# Substitutions in a minibinder against FliS

The starting design is a 66-residue, three-helix minibinder aimed at the bacterial flagellar protein FliS. Every structure here, like every gain, loss or tie, is a computational estimate rather than a measurement.

Target sequence: MSINSMGYEAYRKTQIQTADQGSLILMCYDGAINSLKKAREAQQEHDYQTRAHALGKAQNILWELTNSLNHSAGEIADNLESLYNYMIRRIVDAGYHNSIEPIDEVISYLQELKGSWEQIIKKSS

Starting binder: MKSPLESVKEALEEVLEKAGDDNPAISAEWLLRVFIKPLPGESQEEAIERFKKRLLRVLLGIDDDQ

Computed backbone of the complex, before any changes:
Amino acid sequence: MSINSMGYEAYRKTQIQTADQGSLILMCYDGAINSLKKAREAQQEHDYQTRAHALGKAQNILWELTNSLNHSAGEIADNLESLYNYMIRRIVDAGYHNSIEPIDEVISYLQELKGSWEQIIKKSS
Amino acid sequence: MKSPLESVKEALEEVLEKAGDDNPAISAEWLLRVFIKPLPGESQEEAIERFKKRLLRVLLGIDDDQ
């Protein structure tokens, strides 16, 4: 019986399908942040299966952001690619060394970027 | 030595400064073009819909290859 899980998943699916473009990027950042927080919690509880899955999800989100970048838009896309690749490397390092510090570092970067995007999106609307 | 985050934030501040109050729609349009590149022959709207399908896979676990 998956009453709440089915309703929540259907709601989230609709949210993504109907999101405007700015909201999609923020959802990616929120998804990555939440997955990293889950990995951090799982590591503290020694739940290494949940940790590996959560780290993998964050990597996949960052990889999708990287692959979607439009390098014809200028140096900002090149800089974002470098930053996303750095974050992915830190997540891989966290998984290899069972470390929390790289997880917290990537969360901090994503939170700062999210704030910058929110400012740009608000100014543009 | 600048961190990667500082380099990105400086570039964003430069974009916001150039956009100014005169052309806010241009700034928003430029941002969307940064994040979502259309494939050859694909419109921007088609690229966004393709990106949404990918997000369903990575965010909700709805993925054929998972």

The binder's first two helices lie against a largely hydrophobic patch that includes the target's I76, L80, W117 and I120. The loop after them forms backbone hydrogen bonds with the target's S68 and N70, and helix 3 covers the target's I16, L24, C28 and I61. Each step modifies the baseline, meaning the best design so far.

1. Is F35L predicted to weaken or strengthen the association with FliS? It does neither, so the baseline stays. At the end of helix 2, leucine keeps phenylalanine's contacts with the target's I25 and W117 but no longer reaches L80, a contact that seems dispensable.

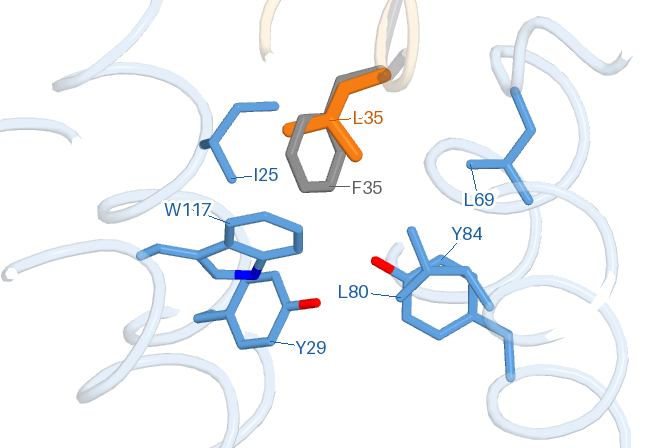
F35L near the target's I25, L80 and W117, with the old side chain gray, the new one orange and target residues blue. Only one of the repeated predictions is pictured each time, with dashes for its possible hydrogen bonds; the text goes by what most predictions agree on, which may be fewer bonds.

2. Does L12I do anything to predicted binding? Yes, it strengthens it, and the variant becomes the baseline. This helix 1 residue stays against the target's S116 and I120 and trades I76 for W117. Isoleucine branches closer to the backbone, which may fit this space better than leucine does.

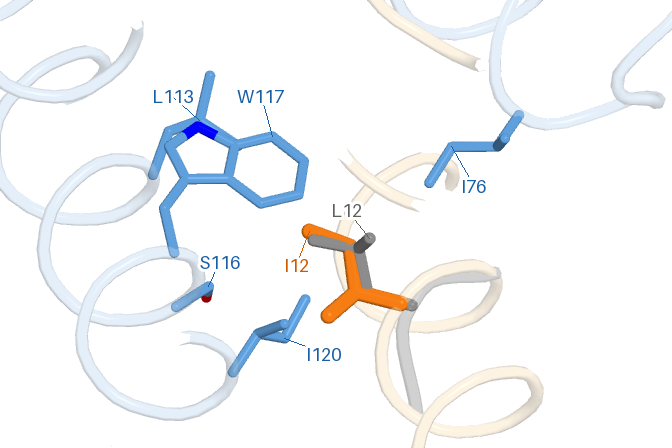
L12I among the target's I76, S116, W117 and I120.

3. Does the F51W variant gain or lose affinity? Neither; computed affinity is about the same, and phenylalanine stays. In helix 3, tryptophan swaps the target's C28 for I25 and hydrogen-bonds to S68. The binder's K37 loses its backbone bond to that serine, perhaps cancelling the benefit.

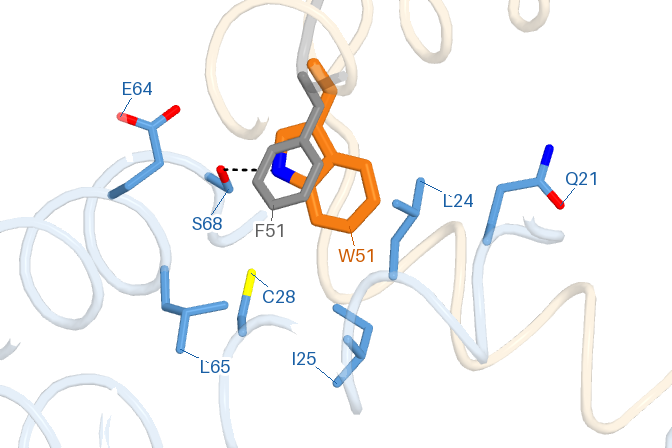
F51W beside the target's L24, I25, C28 and S68.

4. If you tried A11E+L55F+L59Q, what would you anticipate? Essentially no predicted change, so none is kept. In helix 1, E11 adds a hydrogen bond to the backbone of the target's I76. In helix 3, F55 picks up the target's M27 and I61 just as Q59 gives them up, so the packing largely changes hands.

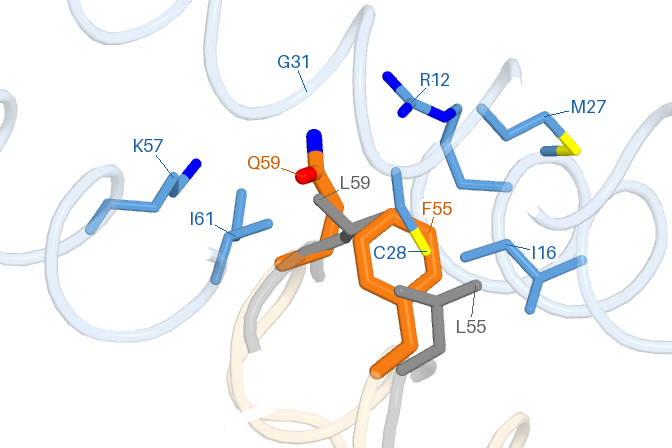
L55F+L59Q near the target's M27, C28, K57 and I61.

5. Does S7K+A28R+W30F strengthen binding? Yes, modelled binding is stronger, and all three join the baseline. In helix 1, K7 rests on the target's N79, which serine only grazed. In helix 2, R28 lies against the target's S124 in place of a backbone hydrogen bond, while F30 keeps the target's I76 and adds W117. Fuller packing may explain the gain, but no single substitution can claim it.

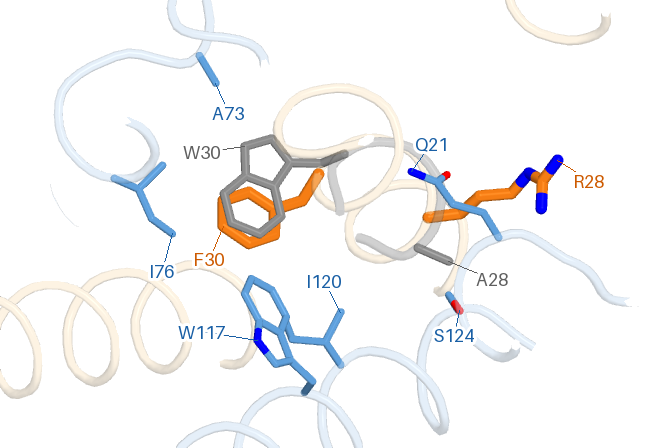
A28R+W30F with the target's I76, W117 and S124.

6. What happens to affinity when K9H is introduced? Predicted affinity falls, and lysine stays. From helix 1, K9 forms a salt bridge with the target's E112. Histidine, shorter and mostly uncharged, touches the glutamate without pairing charges, which probably accounts for the drop.

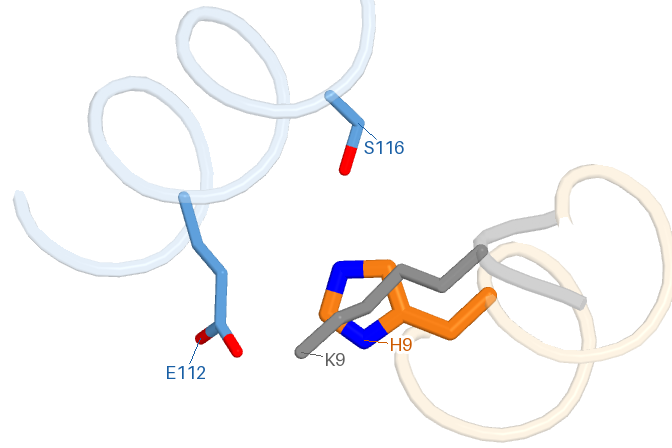
K9H beside the target's E112 and S116.

7. Does L32Q weaken or strengthen the association? It is predicted to strengthen it and is carried forward. Leucine in helix 2 leans on the target's Q21, whereas glutamine hardly meets it. A polar residue may suit this spot, and the binder's R28 gains a hydrogen bond to the backbone of the target's S124, but the local contacts offer no clear explanation.

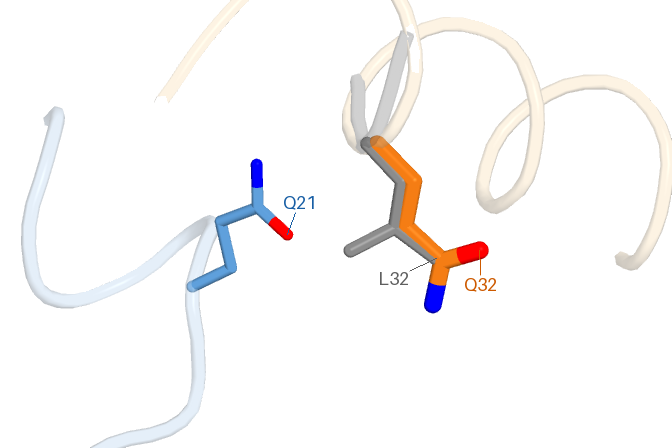
L32Q next to the target's Q21.

8. Does V8F+P24D+Q32A do anything to binding? Yes, it weakens predicted binding and is set aside. In helix 1, the bulkier F8 leaves the target's N79 and reaches S116 and W117. In helix 2, D24 loses proline's contact with the target's S124, and position 32 remains marginal. The binder's S27 and R28 also lose interactions with that serine, so loosening there may contribute.

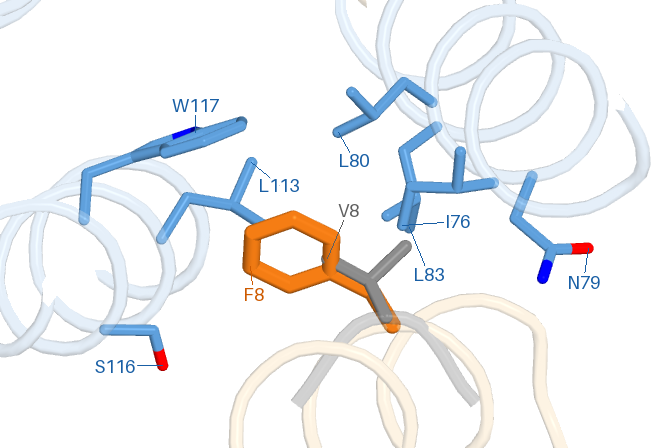
V8F among the target's I76, N79, L80, L113 and W117.

9. Does R28G+V58W gain or lose affinity? It loses a great deal of computed affinity, so the baseline stands. G28 gives up arginine's hold on the target's S124, and glycine tends to destabilize helices. In helix 3, W58 hydrogen-bonds to the target's E64 but loses valine's contact with I61. Either substitution could be responsible.

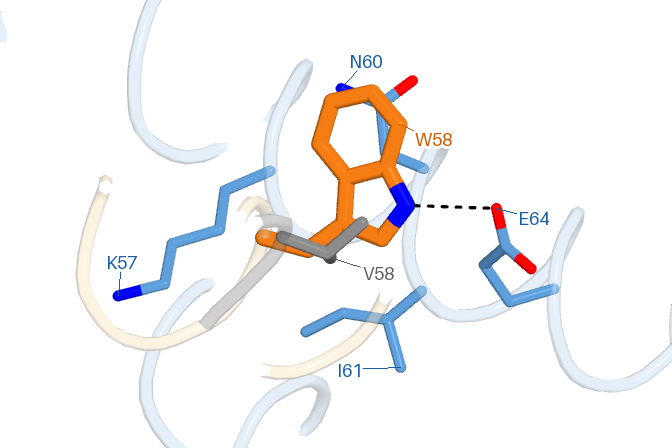
V58W near the target's N60, I61 and E64.

10. What would you anticipate from P24T? Essentially no change in modelled binding, and proline stays. Near the start of helix 2, threonine keeps the contact with the target's S124 and adds K123, with no evident benefit.

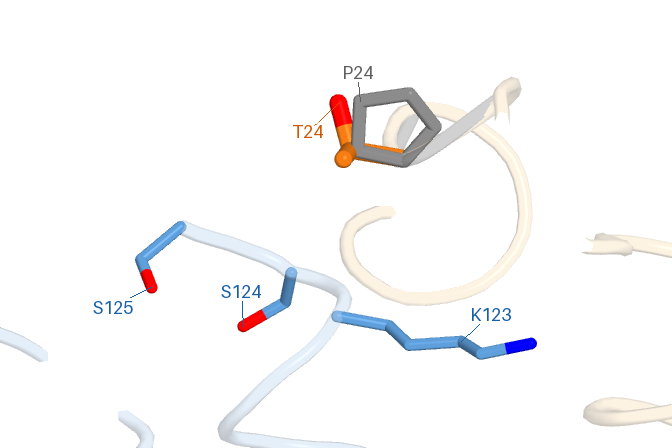
P24T beside the target's K123, S124 and S125.

11. Does L16I+K37R+I48R strengthen binding? No, predicted binding stays about the same, and the set is dropped. In helix 1, isoleucine keeps leucine's partners. The loop's R37 bonds to the target's backbone at N67 and L69 instead of S68, and R48 in helix 3 reaches the target's A19 and D20. Hydrogen bonds lost by the binder's F35 and I36 may offset these additions.

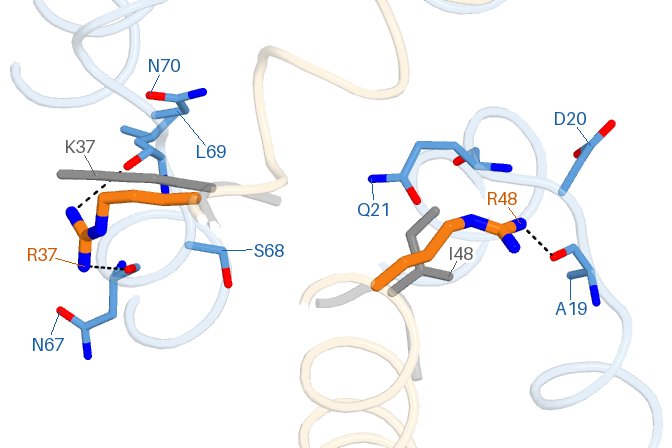
K37R+I48R with the target's A19, D20, N67, S68 and L69.

12. What happens to affinity with I36H? Computed affinity holds steady, and so does the baseline. This loop residue keeps its contact with the target's Q21 and its backbone bond to S68, and adds a hydrogen bond to Q21. Such bonds compete with water, which may be why it brings little.

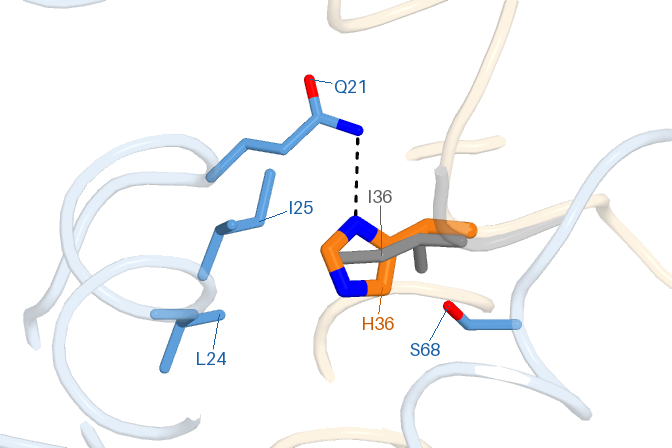
I36H near the target's Q21 and S68.

13. Does I12A+S27L weaken or strengthen the association? It strengthens the modelled association, and both enter the baseline. A12 only brushes the target's S116, W117 and I120, where isoleucine sat snugly. In helix 2, L27 keeps serine's contacts with the target's K123 and S124 and adds I120. The new hydrophobic contact plausibly helps, though the two effects are not separated.

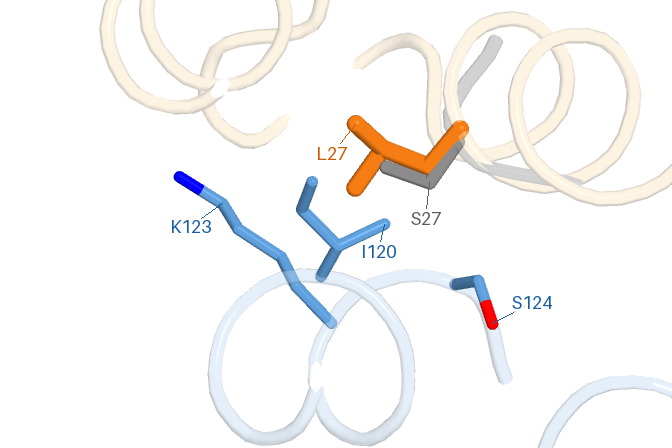
S27L against the target's I120, K123 and S124.

14. Does L5F+L27K do anything to binding? Yes, predicted binding weakens sharply, and neither is kept. In helix 1, F5 retains the target's L83, Y109 and L113 and adds E112, while the binder's K7 loses a salt bridge to the target's E75. K27 keeps leucine's partners and bonds to the backbone of the target's K123, but brings like charges close. Repulsion there or crowding at position 5 could be to blame.

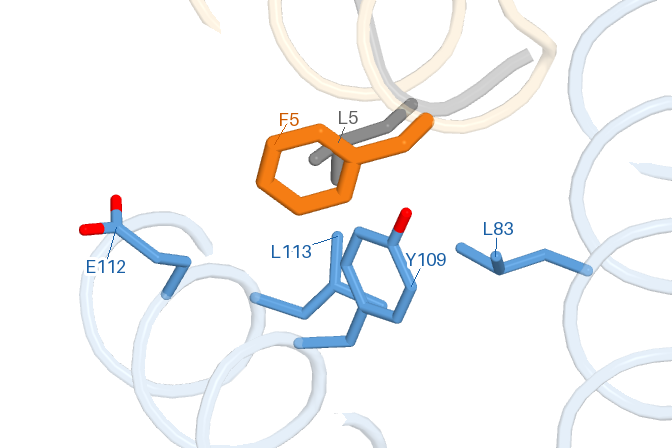
L5F among the target's L83, Y109, E112 and L113.

15. Does the L27V variant gain or lose affinity? It loses predicted affinity by a wide margin, so leucine stays. Valine touches the target's I120 and S124 but falls short of K123, and the binder's G20 and R28 lose their hydrogen bonds to this end of FliS. Leucine's reach appears to matter.

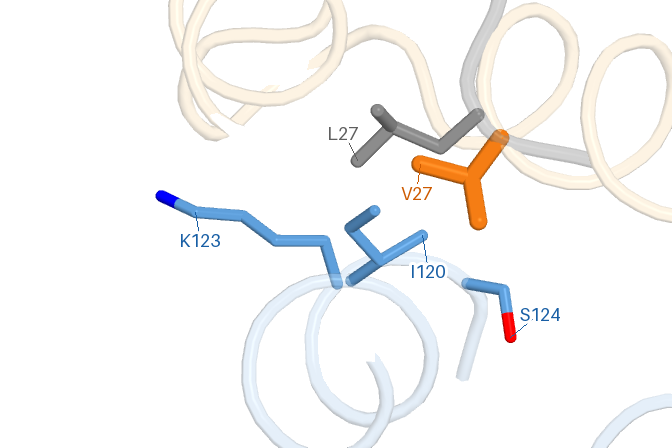
L27V with the target's I120, K123 and S124.

16. If you tried D21W+R28S, what would you anticipate? A steep decline in computed binding, and the pair is discarded. In the loop before helix 2, W21 forfeits aspartate's salt bridge with the target's K123, while S28 loses arginine's packing and hydrogen bond at the target's S124. Either loss may be costly.

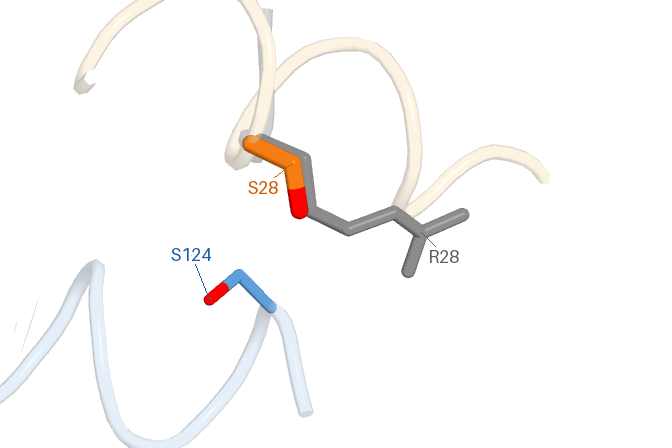
R28S beside the target's S124.

17. Does L16H strengthen binding? No, predicted binding gets much weaker, and the baseline holds. Leucine in helix 1 covers the target's Q119, I120 and K123, but histidine keeps only K123. The binder's V15 also slips off the target's I120, suggesting that this polar ring covers the hydrophobic surface poorly.

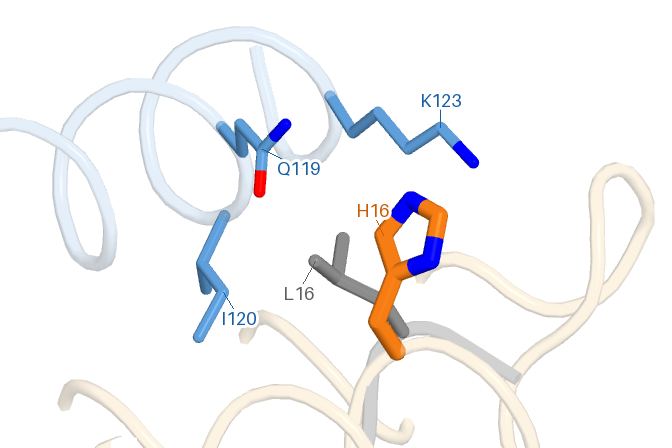
L16H near the target's Q119, I120 and K123.

18. What happens to affinity when L16Y+D64A is introduced? Modelled affinity holds steady, and neither is adopted. Unlike histidine, tyrosine preserves contact with the target's Q119, I120 and K123. It adds a backbone bond to that lysine, although the binder's D21 loses its salt bridge. In the binder's tail, A64 gives up only glancing contacts with the target's K13 and Q17.

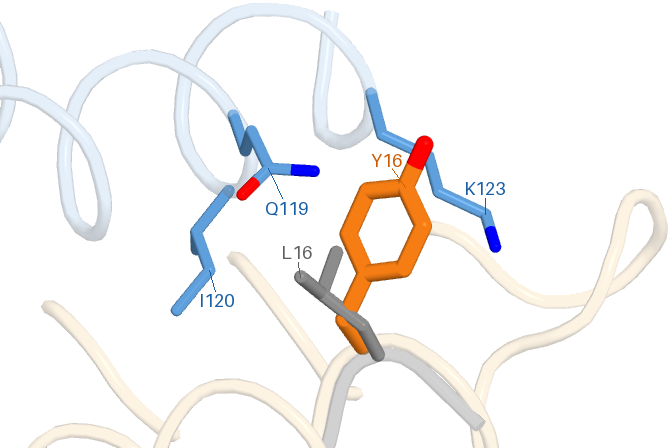
L16Y with the target's Q119, I120 and K123.

19. Does L27Q weaken or strengthen the association? It greatly weakens the predicted association, so leucine remains. Glutamine still meets the target's I120, K123 and S124 and bonds to the S124 backbone, but the binder's G20 and R28 lose their hold nearby. Length alone seems insufficient without hydrophobic character.

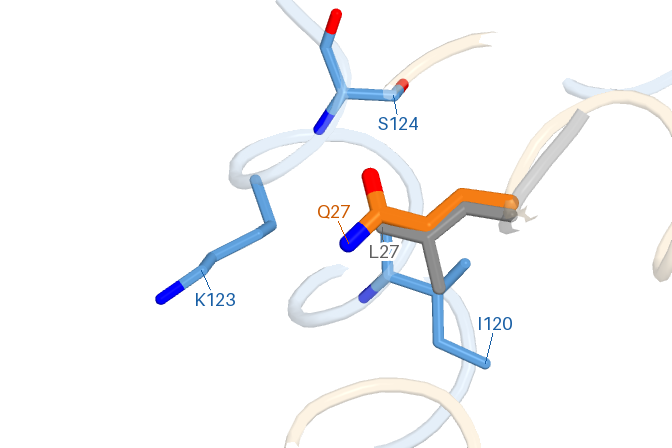
L27Q against the target's I120, K123 and S124.

The best design is the baseline from step 13. It differs from the start by S7K+L12A+S27L+A28R+W30F+L32Q and is predicted to bind far better, with a confidently modelled interface.

Final binder: MKSPLEKVKEAAEEVLEKAGDDNPAILREFLQRVFIKPLPGESQEEAIERFKKRLLRVLLGIDDDQ

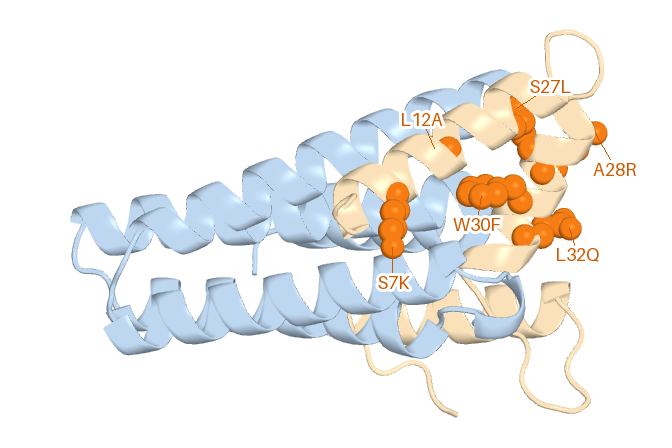
The final complex, with FliS pale blue, the binder pale orange and side chains that differ from the start as orange spheres.

What does FliS want from a binder? The predictions favor hydrophobic cover around the target's I120 and K123. Binder position 27 does best with leucine, as shorter valine and polar glutamine both fare far worse. Position 16 suits leucine and accepts isoleucine or tyrosine in the combinations tried, but not histidine. Arginine at 28 looks worth keeping, although it is only ever changed alongside other residues.

Elsewhere, the predictions favor lysine at binder position 9, opposite the target's E112, and glutamine over leucine at 32. The binder's L5, V8, F30 and F35 supply nonpolar packing on one side, and F51, L55, V58 and L59 on the other, with backbone hydrogen bonds between. Large aromatics at 5, 8 and 58 deserve caution, since each appears only in a losing combination. Extra hydrogen bonds from positions 36, 37, 48 and 51 bring no predicted gain in the variants tried.